Engineer: The target is a BMC domain-containing protein from Propionibacteriaceae, possibly just one domain of it. The site puts greasy side chains right beside charged ones, so how can a 75-residue minibinder cover the first kind without stranding the second?

The target sequence is MQALGSIEVVGLVAGIEAADVACKAANVRLVGYELAKGGGYVAIKVMGDVGAVKAAIDAAETAAARLGRVVSTLVIPRPSEQLETLVFSPTTVGPGRDGDQQGS

The starting binder is SKARKILEIMAQMLSGGDEEELEKELKELIKDMDKEEVVREVEEKFNNGEAQKMMGKYSKEALKLFFDILLDILQ

In silico complex, binder last:
């Protein structure tokens, strides 16, 4: 099970910089984002090996701090099965809107 | 094209432009558009590399994330 990293920042551009830097700093995957209601906060979520996730979040925090405010960071080396459901459910995406079946 | 104009506004935001003012410009640009068509055209520009040429500092994944977030904010 891969580690989960999250960085929450104030400002859209700072969030994009964080995501870009995170992916360039280490071998991690962007797995989603989350917008804070009414706050203008963006949380960027990545997954990968624990060392990679720690490196990515550290680099992203440094980069984002130059452009905006870093609200929080989080690294969970072995997220529980229940936590994985929460992480993907709120940011999912998987809202696959299955109403778009192709009729095949 | 409107898709190109959207990408130009995104590039200005990433280059330190006034985010609030540029968001207003983007909102005006898309308010009377067919949003499904615009999304399709923008995705085509990501797939063919034009978006990356305009904002080459950033990876394709970061730029697609940017567009997705903008759609959420502007709806």
């Amino acid at each position: 099970m891969q580690a989960l990293g999250s960085i929450e920042v104030v400002g859209l551009v700072a969030g994009i910089e964080a995501a870009d830097v995170a992916c360039k700093a280490a071998n991690v995957r962007l797995v989603g984002y989350e917008l804070a209601k009414g706050g203008g906060y963006v949380a960027i979520k990545v997954m990968g090996d624990v060392g990679a996730v720690k490196a990515a979040i550290d680099a992203a925090e440094t980069a984002a701090a130059r452009l905006g405010r870093v609200v929080s960071t989080l690294v969970i080396p072995r997220p529980s099965e229940q936590l994985e459901t929460l992480v993907f459910s709120p940011t999912t995406v998987g809202p696959g809107r299955d109403g778009d079946q192709q009729g095949s | 094209s409107k898709a190109r104009k959207i990408l130009e506004i995104m590039a200005q935001m990433l280059s330190g432009g006034d985010e609030e003012e540029l968001e207003k410009e983007l909102k005006e640009l898309i308010k009377d558009m067919d949003k499904e068509e615009v999304v399709r055209e923008v995705e085509e520009k990501f797939n063919n590399g034009e978006a990356q040429k305009m904002m080459g500092k950033y990876s394709k994944e970061a730029l697609k994330l940017f567009f997705d977030i903008l759609l959420d904010i502007l709806q």

Analyst: Every structure and change in binding here is a prediction, and none is a measurement. Initially, the binder's fifth helix covers target L12, I16, Y33 and L35, while the loop before it meets target E17, D20 and K24.

Engineer: The first variant combines G56P, S59T and F66M. Binder G56 has no steady contact, S59 hydrogen-bonds to target D20, and F66 rests on target L12 and I16.

Analyst: It is predicted to bind more tightly and becomes the parent. T59 keeps the D20 bonds and adds contact with target K24, M66 covers the same pair as before, and P56 may stiffen the loop. Any of the three could be responsible.

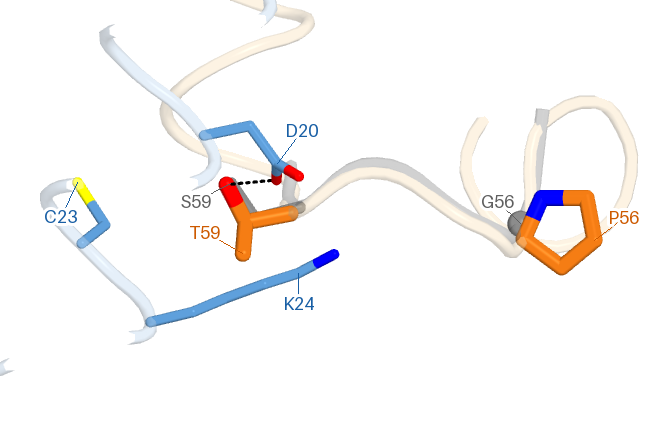
S59T and G56P near target D20, C23 and K24, with old side chains gray, new ones orange and target residues blue. In every panel, a dashed line is a polar contact in that particular model; the description keeps to bonds found in a majority of the models.

Engineer: What about Y58A with L70Y? In the binder's loop, Y58 hydrogen-bonds to target E17 and lies against D20, while L70, on helix five, touches target L12.

Analyst: The model makes this one far less likely to bind. Y70 still reaches L12, but M66 loses it, and A58 only grazes D20 and K24. Losing the tyrosine's bond and surface plausibly hurts, though Y70 may share the blame.

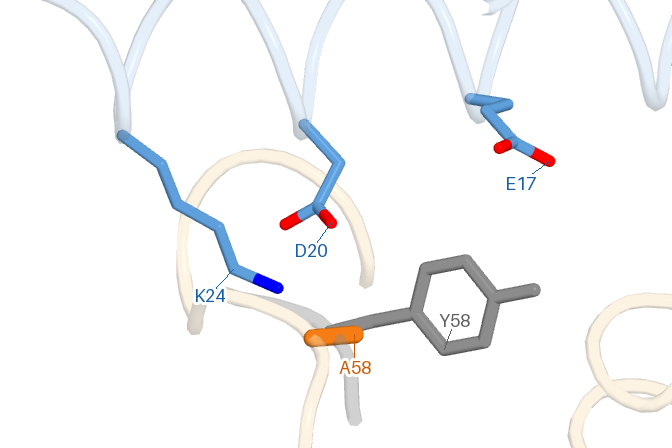
Y58A beside target E17, D20 and K24.

Engineer: R4L and I9S change two residues in the binder's first helix, neither in steady contact with the target.

Analyst: Predicted binding is essentially unchanged, so the parent stays. The replacements make no steady contact either, which probably explains it.

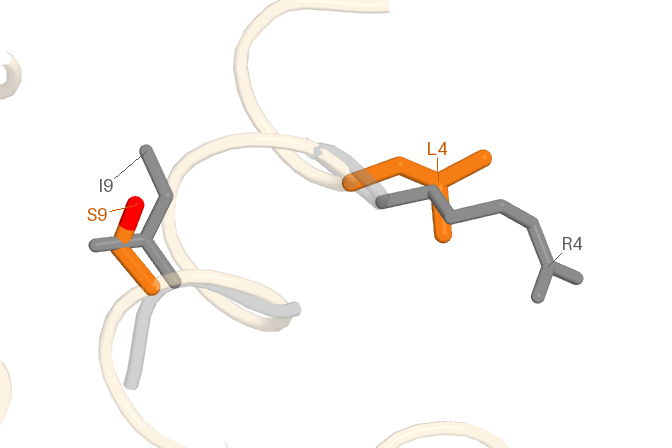
R4L and I9S, with no target residue close enough to draw.

Engineer: Consider L65A and M66S on helix five. L65 touches target I16, L30 and Y33, and M66 touches target L12 and I16.

Analyst: That is expected to be a much weaker binder. A65 retains only Y33 and S66 only I16, and binder D72 loses its hydrogen bond to Y33. The short side chains likely leave the hydrophobic patch poorly covered.

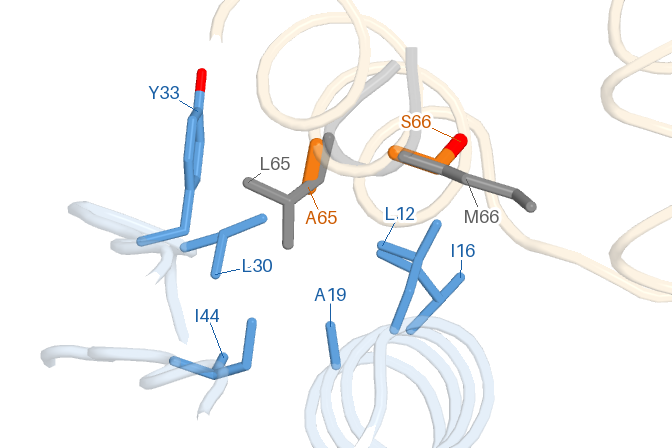
L65A and M66S facing target L12, I16, L30 and Y33.

Engineer: And L14F, Y58W and L65F together? Binder L14, on helix one, meets target I16; Y58 meets target E17 and D20; L65 meets target I16, L30 and Y33.

Analyst: It is far less likely to bind, by the model, which cannot place it with confidence. Three larger side chains may crowd the interface, but none can be singled out.

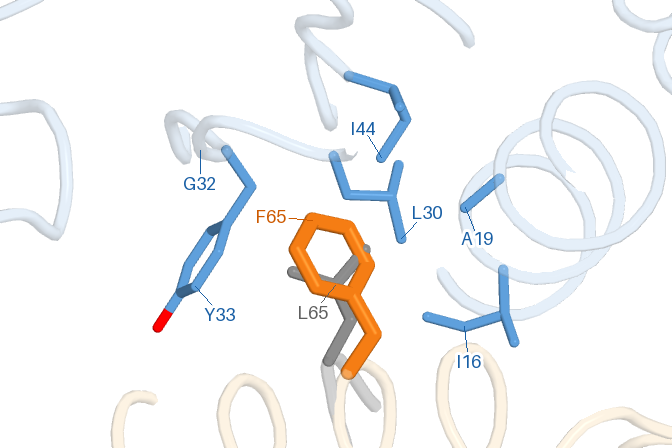
L65F near target I16, L30 and Y33.

Engineer: Next come M13Y, L14K and I69T. Binder M13 skims target L12 and V13, L14 leans on target I16, and I69 sits against target L12 and Y33.

Analyst: Predicted binding is much weaker, and no reliable arrangement emerges. A charge at 14 and a hydroxyl at 69 would suit their greasy surroundings poorly, though that is only an inference.

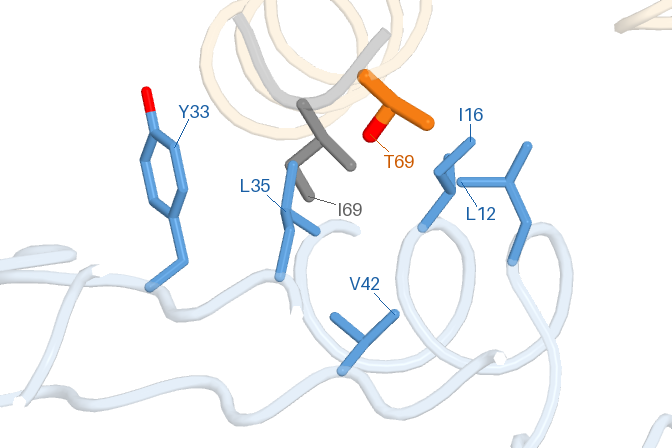
I69T near target L12, Y33 and L35.

Engineer: What does F46M do? That phenylalanine, in the binder's third helix, has no lasting target contact.

Analyst: The variant is about as likely to bind as the parent, by the model, and is not kept. Methionine also stays clear of the target.

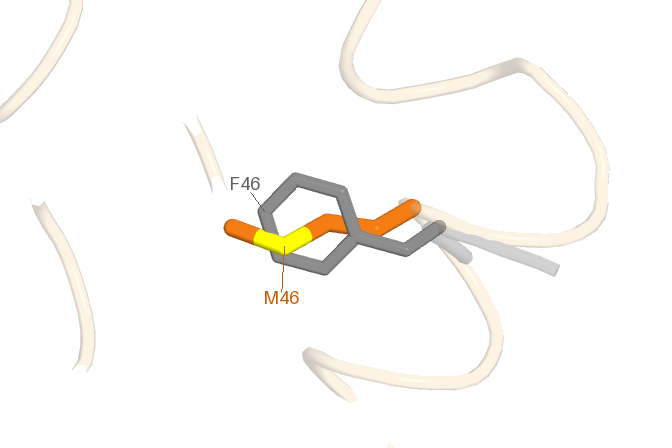
F46M, with no target residue near enough to show.

Engineer: Take A62W and D72W, both on helix five. A62 touches target D20, while D72 hydrogen-bonds to target Y33 and touches L35.

Analyst: The pair is predicted to bind far more weakly. W62 reaches target V13, I16, E17 and D20, and W72 reaches target L30, Y33, G94 and P95. But the binder shifts, and its L14, E19 and K57 lose contacts. The bulky rings seem to gain their contacts by displacing others.

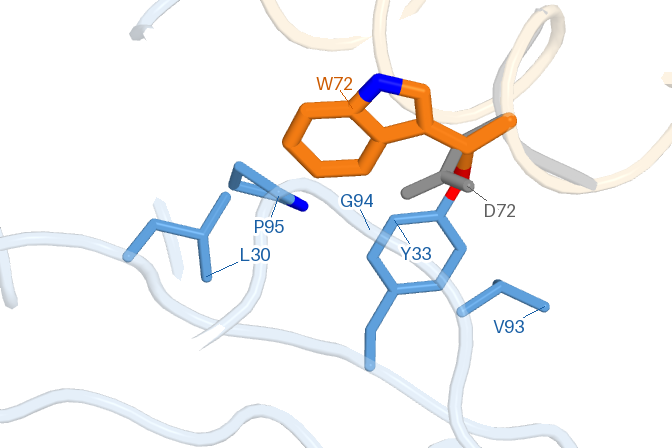
D72W near target L30, Y33, G94 and P95, with the old binder laid onto the new pose.

Engineer: How about T59A with M66R? Binder T59 hydrogen-bonds to target D20 and touches K24, and M66 covers target L12 and I16.

Analyst: A much weaker binder is expected, with no trustworthy pose. Alanine lacks the hydroxyl, and arginine would bring charge onto a hydrophobic surface. Either could matter.

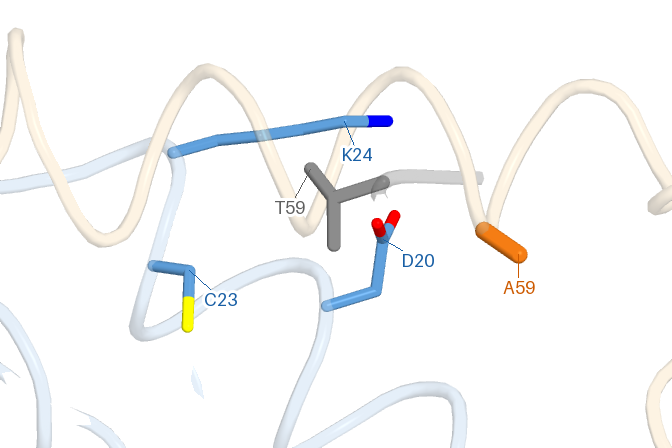
T59A near target D20 and K24, with the variant laid onto the earlier design's pose.

Engineer: E61N, A62Q and L70A all fall on helix five. E61 brushes target L30, A62 meets target D20, and L70 meets target L12.

Analyst: By the model, binding becomes far less likely, and the binder's placement is uncertain. Shortening L70 may uncover L12, or glutamine may fit badly at 62, but the effects cannot be separated.

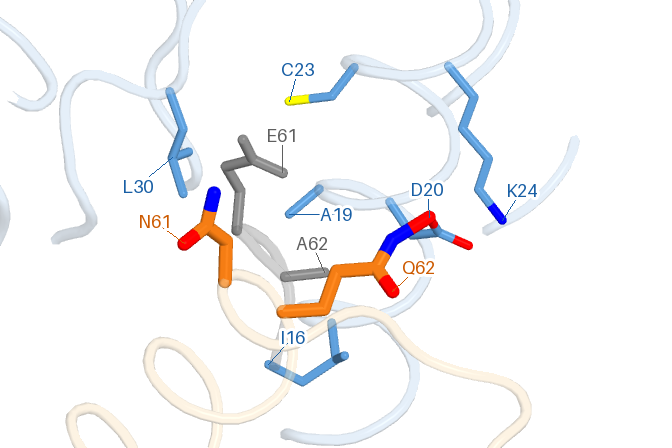
A62Q and E61N near target A19, D20 and L30.

Engineer: Suppose we pair L14Y with E19D. Binder L14 contacts target I16, and binder E19, on helix two, contacts target V13.

Analyst: This variant is predicted to bind much more weakly. Without a dependable pose, the contacts offer no explanation.

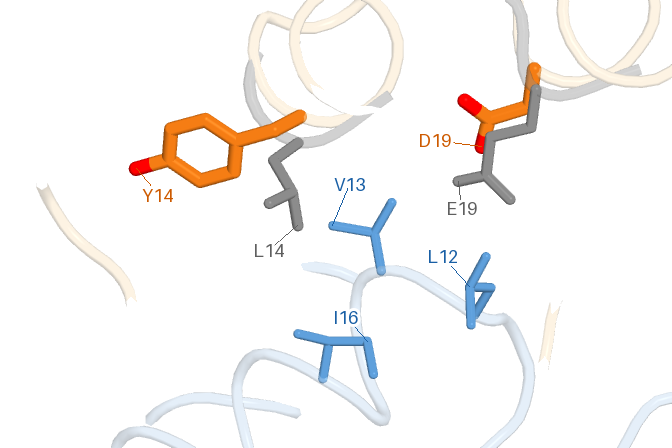
E19D and L14Y near target L12, V13 and I16.

Engineer: And L14Y alone, replacing that same leucine against target I16?

Analyst: It is expected to be a weaker binder, though the drop is smaller, which suggests E19D adds harm in the pair. Y14 loses I16 and only brushes target V13, while binder Y58 and T59 lose their hydrogen bonds to target E17 and D20. The ring may fit poorly enough to unsettle the loop.

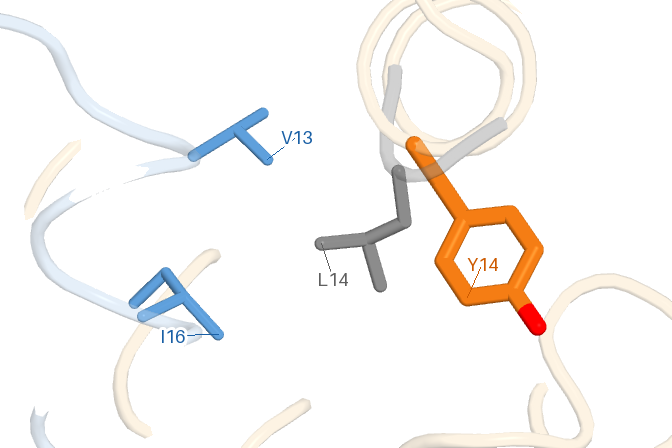
L14Y beside target V13 and I16.

Engineer: Near the end of helix five, I73 only just reaches target L35 and G39. What happens with I73M?

Analyst: Predicted binding holds about level, and the parent stays. M73 settles against L35, but this peripheral contact apparently adds little.

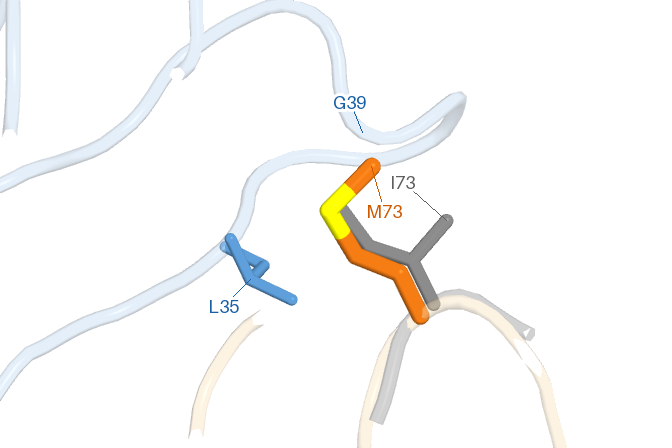
I73M beside target L35 and G39.

Engineer: Now K2N with D72H. Binder K2 makes no steady contact, and D72 has its hydrogen bond to target Y33 and its contact with L35.

Analyst: This one is more likely to bind, by the model, and becomes the parent. H72 preserves both interactions, while N2 stays off the target. A mostly neutral ring may suit those neighbors better than a carboxylate, although the histidine's contribution is not isolated.

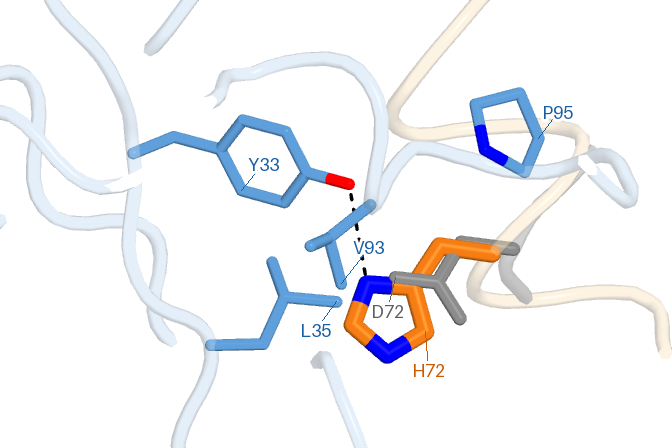
D72H near target Y33, L35, V93 and P95.

Engineer: What of Y58L by itself? The binder's tyrosine lies against target E17 and D20 and hydrogen-bonds to E17.

Analyst: The prediction is for far weaker binding. L58 touches target I16 and D20 but cannot make the side-chain bond to E17. The binder moves, separating its L70 from target L12 and breaking H72's bond to target Y33. Tyrosine probably helps position the whole interface.

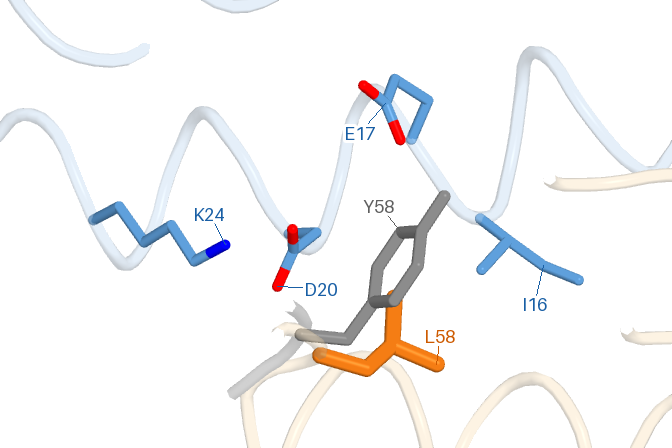
Y58L near target I16, E17, D20 and K24.

Engineer: Then there are D68W and Q75Y. Binder D68, on helix five, grazes target Y33, and the terminal Q75 has no steady partner.

Analyst: The variant is expected to be a weaker binder. W68 still only grazes Y33, and Y75 finds no partner. The contacts do not explain the decline.

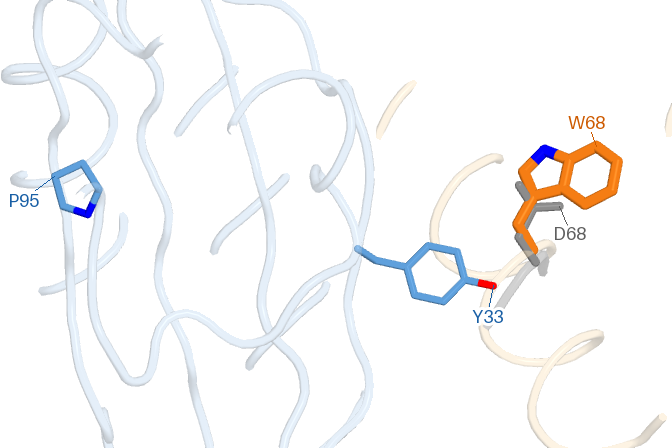
D68W near target Y33 and P95.

Engineer: What about A62I, where the binder's alanine rests against target D20?

Analyst: It is predicted to bind more tightly and is carried forward. I62 touches target A19 as well as D20, although binder T59 loses its D20 bonds and K24 contact. Isoleucine may fill spare room with a compact, nonpolar shape that the tryptophan and glutamine tried here lack.

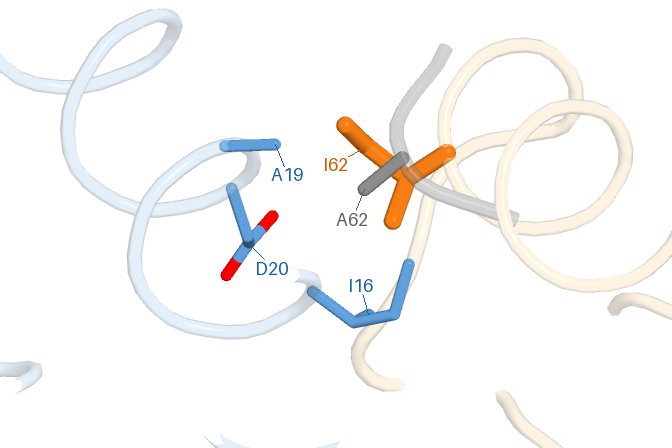
A62I beside target I16, A19 and D20.

Engineer: Which design comes out best overall?

Analyst: That last variant, which carries K2N, G56P, S59T, A62I, F66M and D72H. It is predicted to bind far more tightly than the start, with a confidently modelled interface.

Its sequence is SNARKILEIMAQMLSGGDEEELEKELKELIKDMDKEEVVREVEEKFNNGEAQKMMPKYTKEILKLMFDILLHILQ

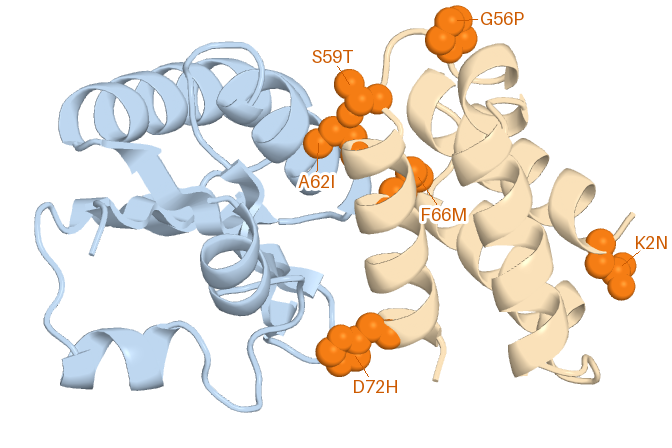
The whole final complex, with the target pale blue, the binder pale orange and side chains that differ from the start as orange spheres.

Engineer: So what does this target want from a binder?

Analyst: The predictions favor medium-sized hydrophobic side chains over target L12, I16, A19, L30 and Y33, supplied by binder L14, I62, L65, M66, I69 and L70. At the charged edge, they favor binder Y58 hydrogen-bonding to target E17, alongside K57's salt bridge to the same residue. Binder H72 bonds to target Y33 at the other end, and binder E19 rests on target V13. T59's bonds to target D20 appear dispensable, at least with I62 present.

Single mutations argue against leucine at binder position 58 and tyrosine at 14. Combined mutations suggest, less firmly, avoiding small, charged or oversized side chains over the hydrophobic patch, where the model prefers a close fit to extra bulk.